The site on threonine--tRNA ligase from Gammaproteobacteria mixes aliphatic side chains with carboxylates and exposed backbone groups. A binder has to cover the nonpolar surface while compensating the polar groups for the water they lose.

Target sequence: MPIVTLPDGSQRSFDEPLSIMQLAESIGTGLAKACVAGRIDGELVDAADIIDHDAEVAIITARDPEGWTSFVTPAPT

Starting 80-residue minibinder: DSSGYSYLEGLIKNKGGEEYRFRIEVTKKYLYIRLQSPKSPRPYEMRFNNARPIESEEERRRQLERLLRIALRLVDVLAQ

Predicted structure:
Amino acid sequence: MPIVTLPDGSQRSFDEPLSIMQLAESIGTGLAKACVAGRIDGELVDAADIIDHDAEVAIITARDPEGWTSFVTPAPT
Amino acid sequence: DSSGYSYLEGLIKNKGGEEYRFRIEVTKKYLYIRLQSPKSPRPYEMRFNNARPIESEEERRRQLERLLRIALRLVDVLAQ
């Protein structure tokens, strides 16, 4: 029965383990449509990863990414 | 990879058939995603600092797989 703590400090309790995507759906369909990844206790996970324990969870969206347009990494293959 | 650095780049398509050039990287210190659409001059980038150094090649490969799944989802979301 995971208890999820959101970034605003609010908590949600769930009867069974759930994915990042399912958490986003429980908050709102707009959030779920924008969800691309999450953080579980600070660790980056994809949207299909399962929350199976009490955790601090954040939803990462395409509109509020931590992306930097000035970062370029050259890597010839 | 002997450098402690792993990456993957290539082309992926979203569900609408739009093709993106992608690059994903895993290093000891960070995880990185870059996406370039032929219809947008601005690349989309995400960088995540590692809380704990990634020391093994096997862990780097696992993180590359995760980043690829994130990139696939991301190209679909960006098309909306």

All structures here are predicted, and each effect comes from comparing computed interfaces, with nothing measured. The starting binder meets the target mainly through its fourth strand and its helix.

Variant 1 is R23Q+Y30L+E45D, and the predicted effect is neutral, so the starting design remains the running best. Binder positions 23 and 30 make no steady contact. Shortening Glu45 on the fourth strand removes its packing against target Phe71, which suggests that this contact is dispensable.

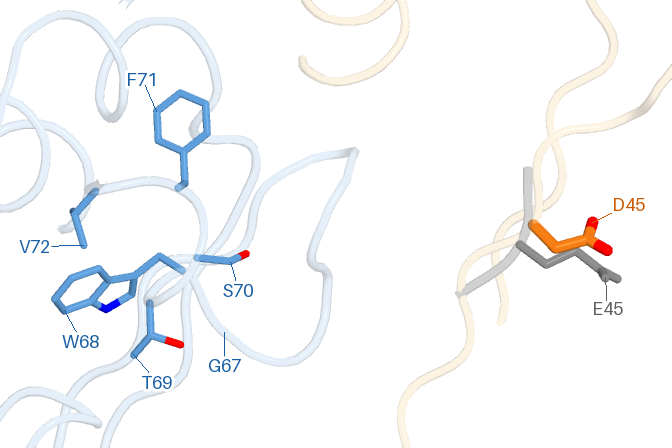
E45D near target Trp68 and Phe71, with the old side chain gray, the new one orange and target residues blue. In every panel, a dashed line is a polar contact in that particular model; a bond that most other predictions lack is treated as absent in the text.

Variant 2, R47Y+F48Y+I70L, is predicted to destabilize the complex and is dropped. On the binder's strand, Tyr48 gains hydrogen bonds to the backbone of target Gly42, Glu43 and Leu44 but leaves Ile60, while Tyr47 only grazes the target. In the helix, Leu70 trades target Asp46 for Val36. The lost packing may outweigh the new bonds, though no edit is isolated.

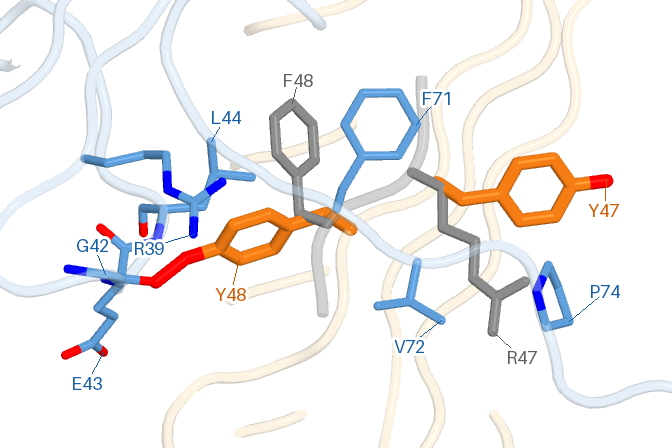
F48Y and R47Y with target Arg39, Glu43, Leu44 and Phe71, the old binder overlaid on the new pose.

Variant 3, E9D+K15R, leaves predicted stability about the same and is not kept. The pose shifts, but both edits preserve charge, and neither the strand position nor the loop position engages the target.

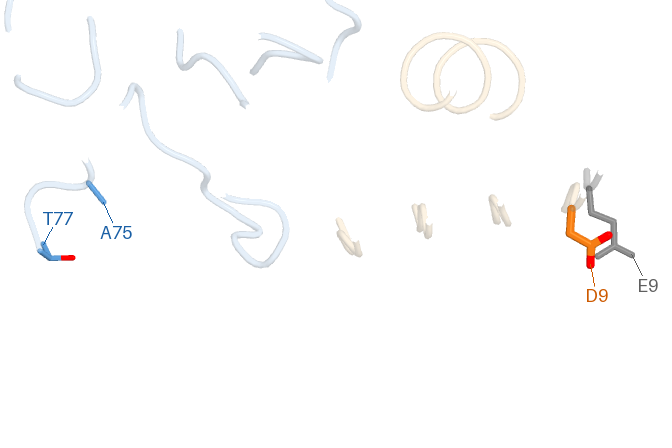
E9D with target Ala75 and Thr77.

For variant 4, L31M+N49G, the predicted effect is positive, making it the running best. Met31 on the binder's third strand rests against target Leu44, as leucine did. The pose shifts, binder Phe48 leaves target Arg39, and the backbone of Gly49 hydrogen-bonds to that arginine. Removing a side chain may help the fourth strand settle, though methionine could also contribute.

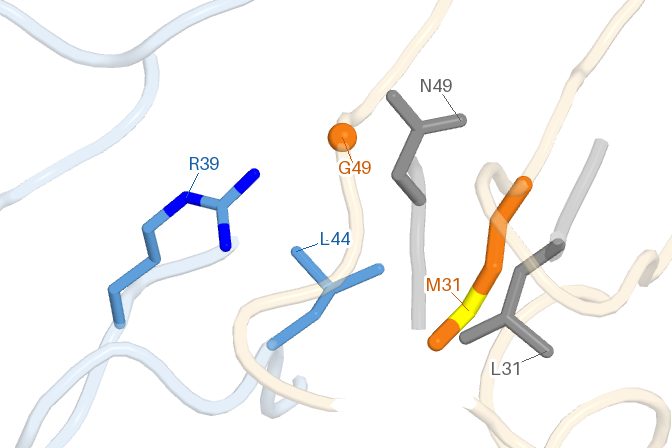
N49G and L31M with target Arg39 and Leu44.

Variant 5, G49N+R52S+V77L, has a strongly negative predicted effect and is discarded. The restored Asn49 keeps the backbone bond to target Arg39, so that bond does not require glycine. In the binder's loop, Ser52 replaces a salt bridge to target Glu43 with a backbone hydrogen bond. Leu77 adds contact with target Ala62, while binder Arg69 loses packing on target Asp46 and binder Gln80 loses its bond to target Lys33. Lost charge pairing and extra bulk on the helix are both plausible causes.

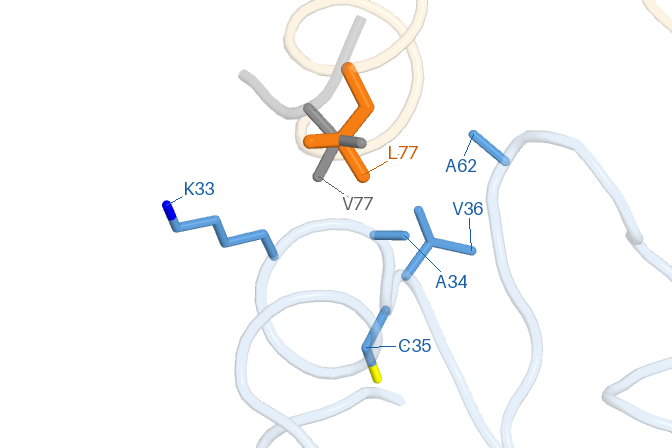
V77L with target Ala34, Val36 and Ala62.

Variant 6, I24L+Q63M+R66K, is predicted to stabilize the complex, and its edits are carried forward. Lys66 in the binder's helix keeps the salt bridge to target Asp49 but lacks arginine's contacts with target Leu44 and Val45. Binder position 63 still only brushes target Leu44, and position 24 stays out of contact. These contacts do not explain the gain.

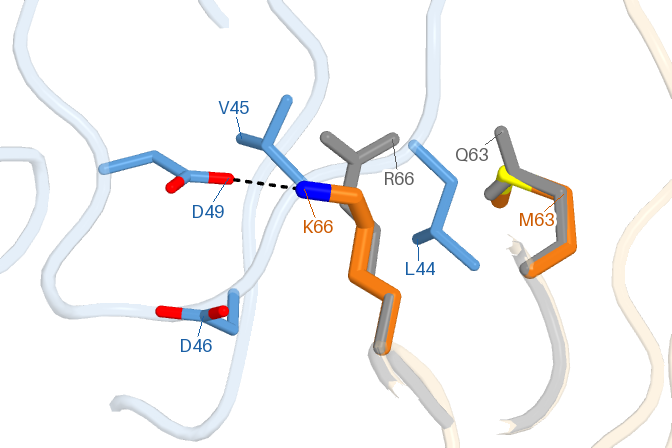
R66K and Q63M with target Leu44, Val45, Asp46 and Asp49, the old binder overlaid on the new pose.

Variant 7, R52K+L74Y+Q80Y, is predicted to destabilize the complex greatly and is set aside. Despite its charge, Lys52 fails to keep the salt bridge to target Glu43, and Tyr80 loses a faint contact with target Lys33. Tyr74 covers target Val36 and Ala62 as leucine did, but the pose shifts and binder Tyr44 loses its bond to the Ala62 backbone. The ring may be too large for this spot on the helix.

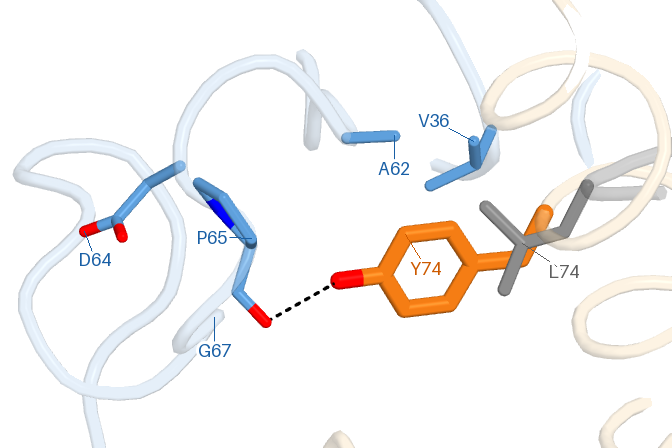
L74Y with target Val36, Ala62 and Pro65.

With variant 8, M31Y+Y44W+G49Y, the predicted effect is strongly negative, and the running best stands. Binder Tyr31 and Tyr49 preserve the earlier contacts. Trp44 still bonds to the backbone of target Ala62 but no longer packs against it, and binder Ala51 leaves target Gly42. Added bulk on the strands may prevent a close fit.

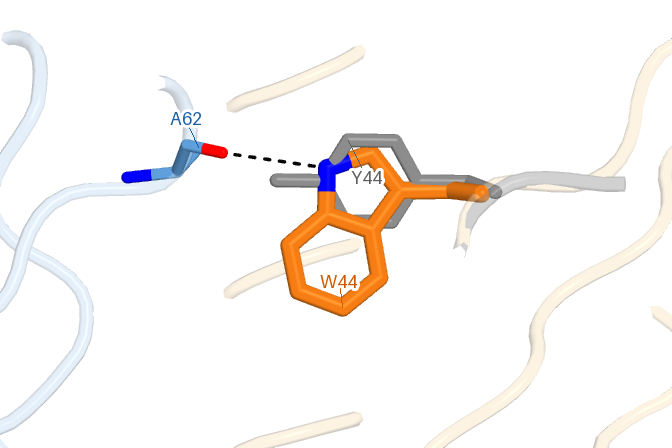
Y44W with target Ala62, the old binder overlaid on the new pose.

Variant 9, R47V+R69Q+I70M, brings a large predicted destabilization and is dropped. Neutral Gln69 cannot keep the salt bridge to target Asp46, and Met70 leaves target Leu44 and Asp46 for Val36. Binder Arg73 now pairs with Asp46, giving up its bonds to the backbone of target Ala32 and Cys35. Val47 loses only glancing contacts, so the rearranged helix contacts seem the likelier cause.

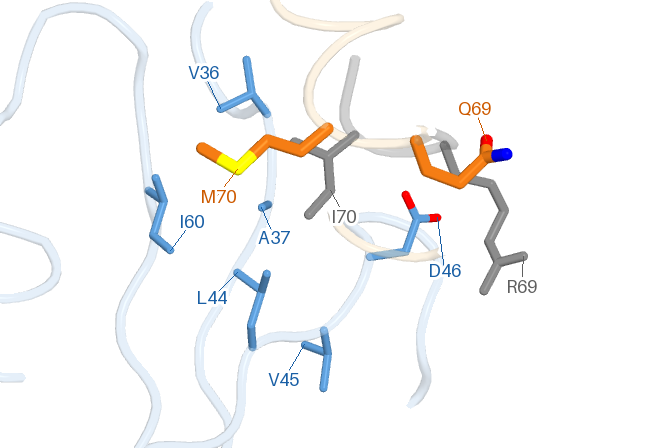
I70M and R69Q with target Val36, Ala37, Leu44 and Asp46.

Variant 10, S2P+G16K+E58A, has a positive predicted effect and becomes the running best. None of these binder positions touches the target steadily, before or after. Proline restricts a loop and alanine suits a helix, so an effect on the binder's own fold is possible, but the contacts offer no explanation.

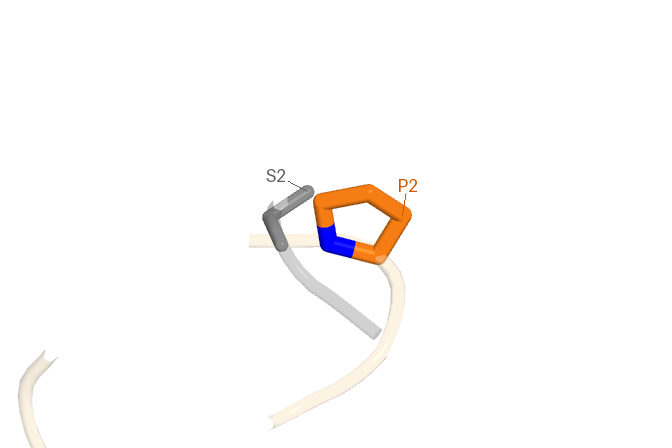
S2P, with no target residue close enough to draw.

For variant 11, R52H+V77I, the predicted effect is negative, and neither edit is kept. His52 offers target Glu43 a hydrogen bond in place of a salt bridge. Ile77 keeps target Ala34 but loses Val36, and binder Gln80 releases the backbone of target Lys33. Either the weaker charge pairing or crowding near the helix end could be responsible.

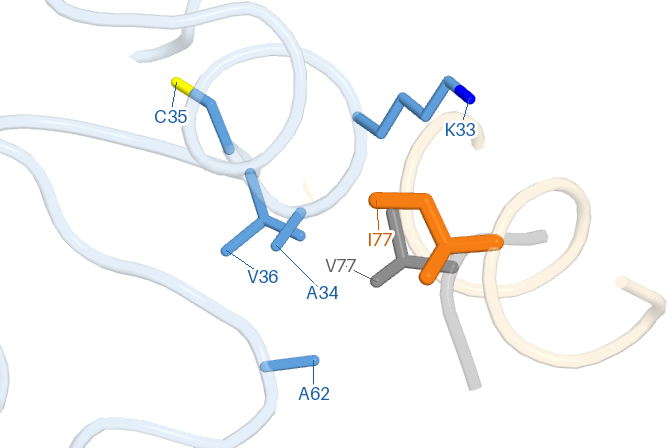
V77I with target Lys33, Ala34 and Val36.

Variant 12, G49I+K66N+L67I, is predicted to destabilize the complex and is discarded. Binder positions 49 and 67 keep their contacts. Short, neutral Asn66 bonds to the backbone of target Leu44 but forfeits lysine's packing on target Val45 and its salt bridges, which in the running best reach both Asp46 and Asp49. This acidic patch appears to prefer a long cationic partner.

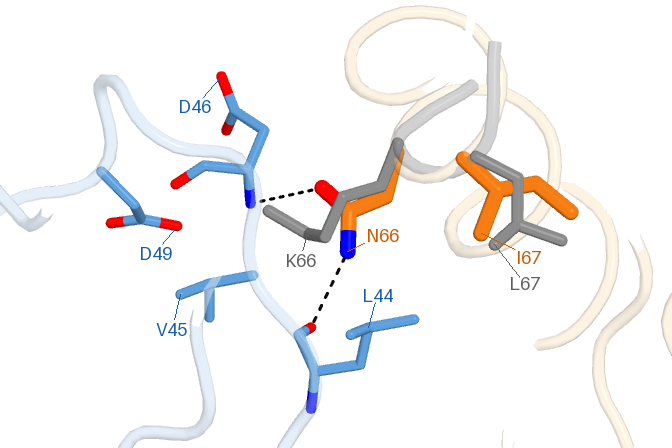
K66N and L67I with target Leu44, Val45, Asp46 and Asp49.

Variant 13, F48L+Q80H, has a strongly negative predicted effect and is not retained. Leu48 still meets target Leu44 but exchanges Ile60 for Pro65, and His80 loses the bond to the backbone of target Lys33. Phenylalanine may span the nonpolar patch better, although the terminal edit could share the cost.

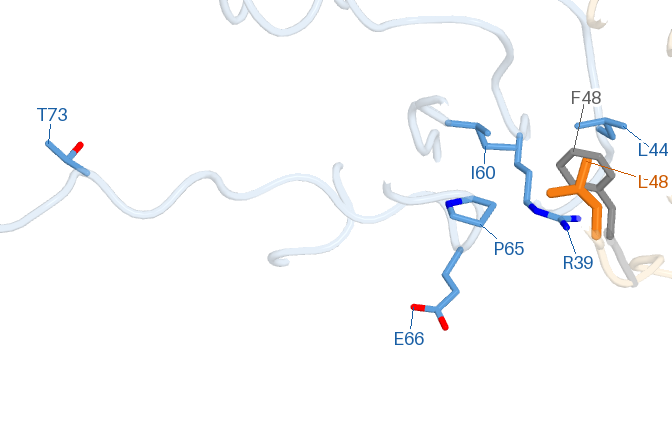
F48L with target Leu44, Ile60 and Pro65.

The predicted effect of variant 14, Y30G+M46I+R52E, is negative, leaving the running best unchanged. Ile46 retains methionine's contact with target Pro65. Glu52 loses the salt bridge to target Glu43 and may be repelled by it. Gly30 makes no steady contact but could weaken the binder's sheet.

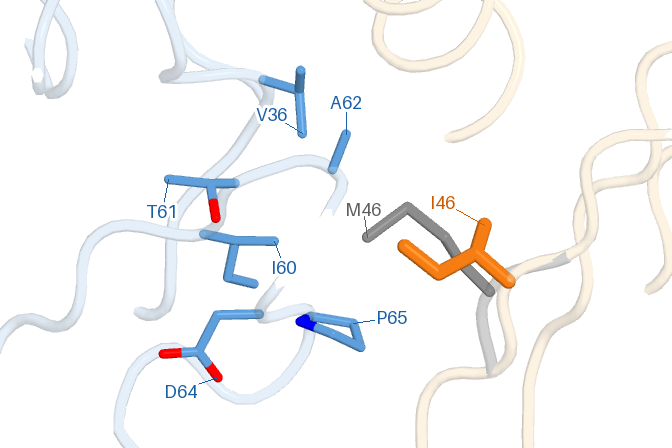
M46I with target Ile60, Ala62 and Pro65.

Variant 15, F48I+R73F+V77Y, is predicted to destabilize the complex severely and is dropped. Ile48 loses target Ile60, and Phe73 cannot donate arginine's hydrogen bonds to the backbone of target Ala32, Lys33 and Cys35. Tyr77 leaves target Val36 for Ala62 and Arg63. The pose shifts and binder Lys66 parts from target Asp49, so the damage seems spread across the interface.

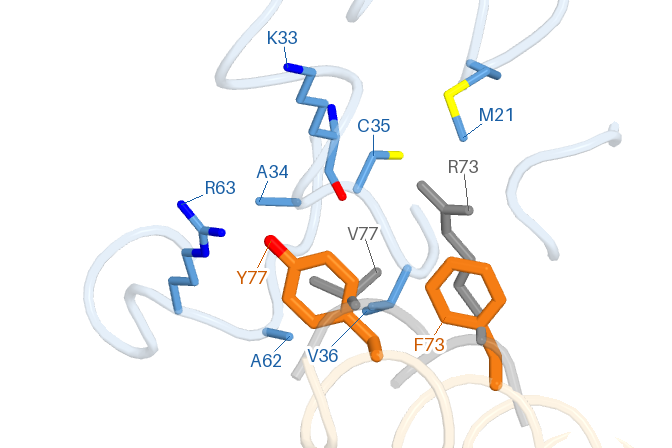
V77Y and R73F with target Ala34, Cys35, Val36, Ala62 and Arg63.

Variant 16, L24I+M63Q+V77I, gives a large negative predicted effect and is set aside. The reversions at binder positions 24 and 63 leave their contacts unchanged, and Ile77 keeps target Ala34 and Val36. However, binder Lys66 loses its salt bridge to target Asp49, and binder Gln80 again loses its bond to target Lys33. Leu24 and Met63 may support the interface indirectly, but their role cannot be separated from that of V77I.

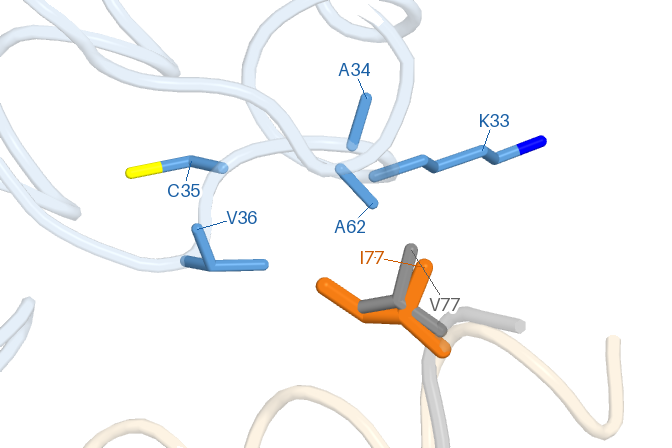
V77I with target Lys33, Ala34, Val36 and Ala62.

The overall best is variant 10, which carries S2P+G16K+I24L+L31M+N49G+E58A+Q63M+R66K. Its predicted interface is confident and far more favorable than the starting one.

Final sequence: DPSGYSYLEGLIKNKKGEEYRFRLEVTKKYMYIRLQSPKSPRPYEMRFGNARPIESEAERRRMLEKLLRIALRLVDVLAQ

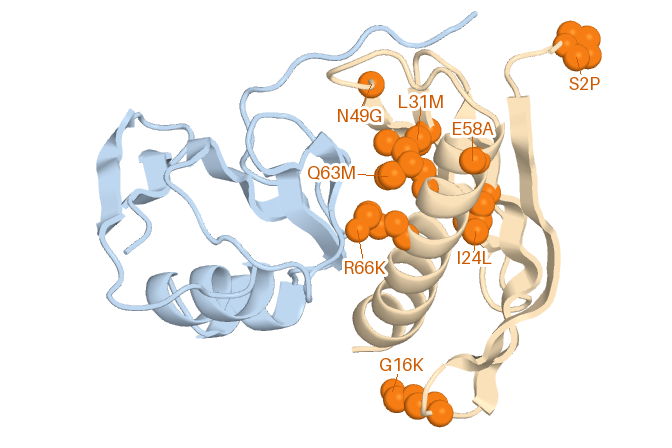
The whole final complex, with the target pale blue, the binder pale orange and side chains that differ from the start as orange spheres.

The predictions favor a closely fitted nonpolar center bordered by positive charges, though grouped edits make each positional preference an inference. In the center, binder Phe48 spans target Leu44 and Ile60, with binder Met31 and Ile70 also covering Leu44. Binder Leu74 and Val77 supply compact aliphatic packing around target Val36. At the border, the favored pairings are binder Arg52 with target Glu43, binder Lys66 with target Asp46 and Asp49, and binder Arg69 with target Asp46. Hydrogen bonds run from binder Arg73 and Gln80 to the backbone around target Lys33, from binder Tyr44 to that of target Ala62, and between the backbone of binder Gly49 and target Arg39. The predictions disfavor variants that replace Phe48, Arg52, Ile70 or Arg73, neutralize binder positions 66 or 69, or add bulk at positions 44, 49, 74 or 77.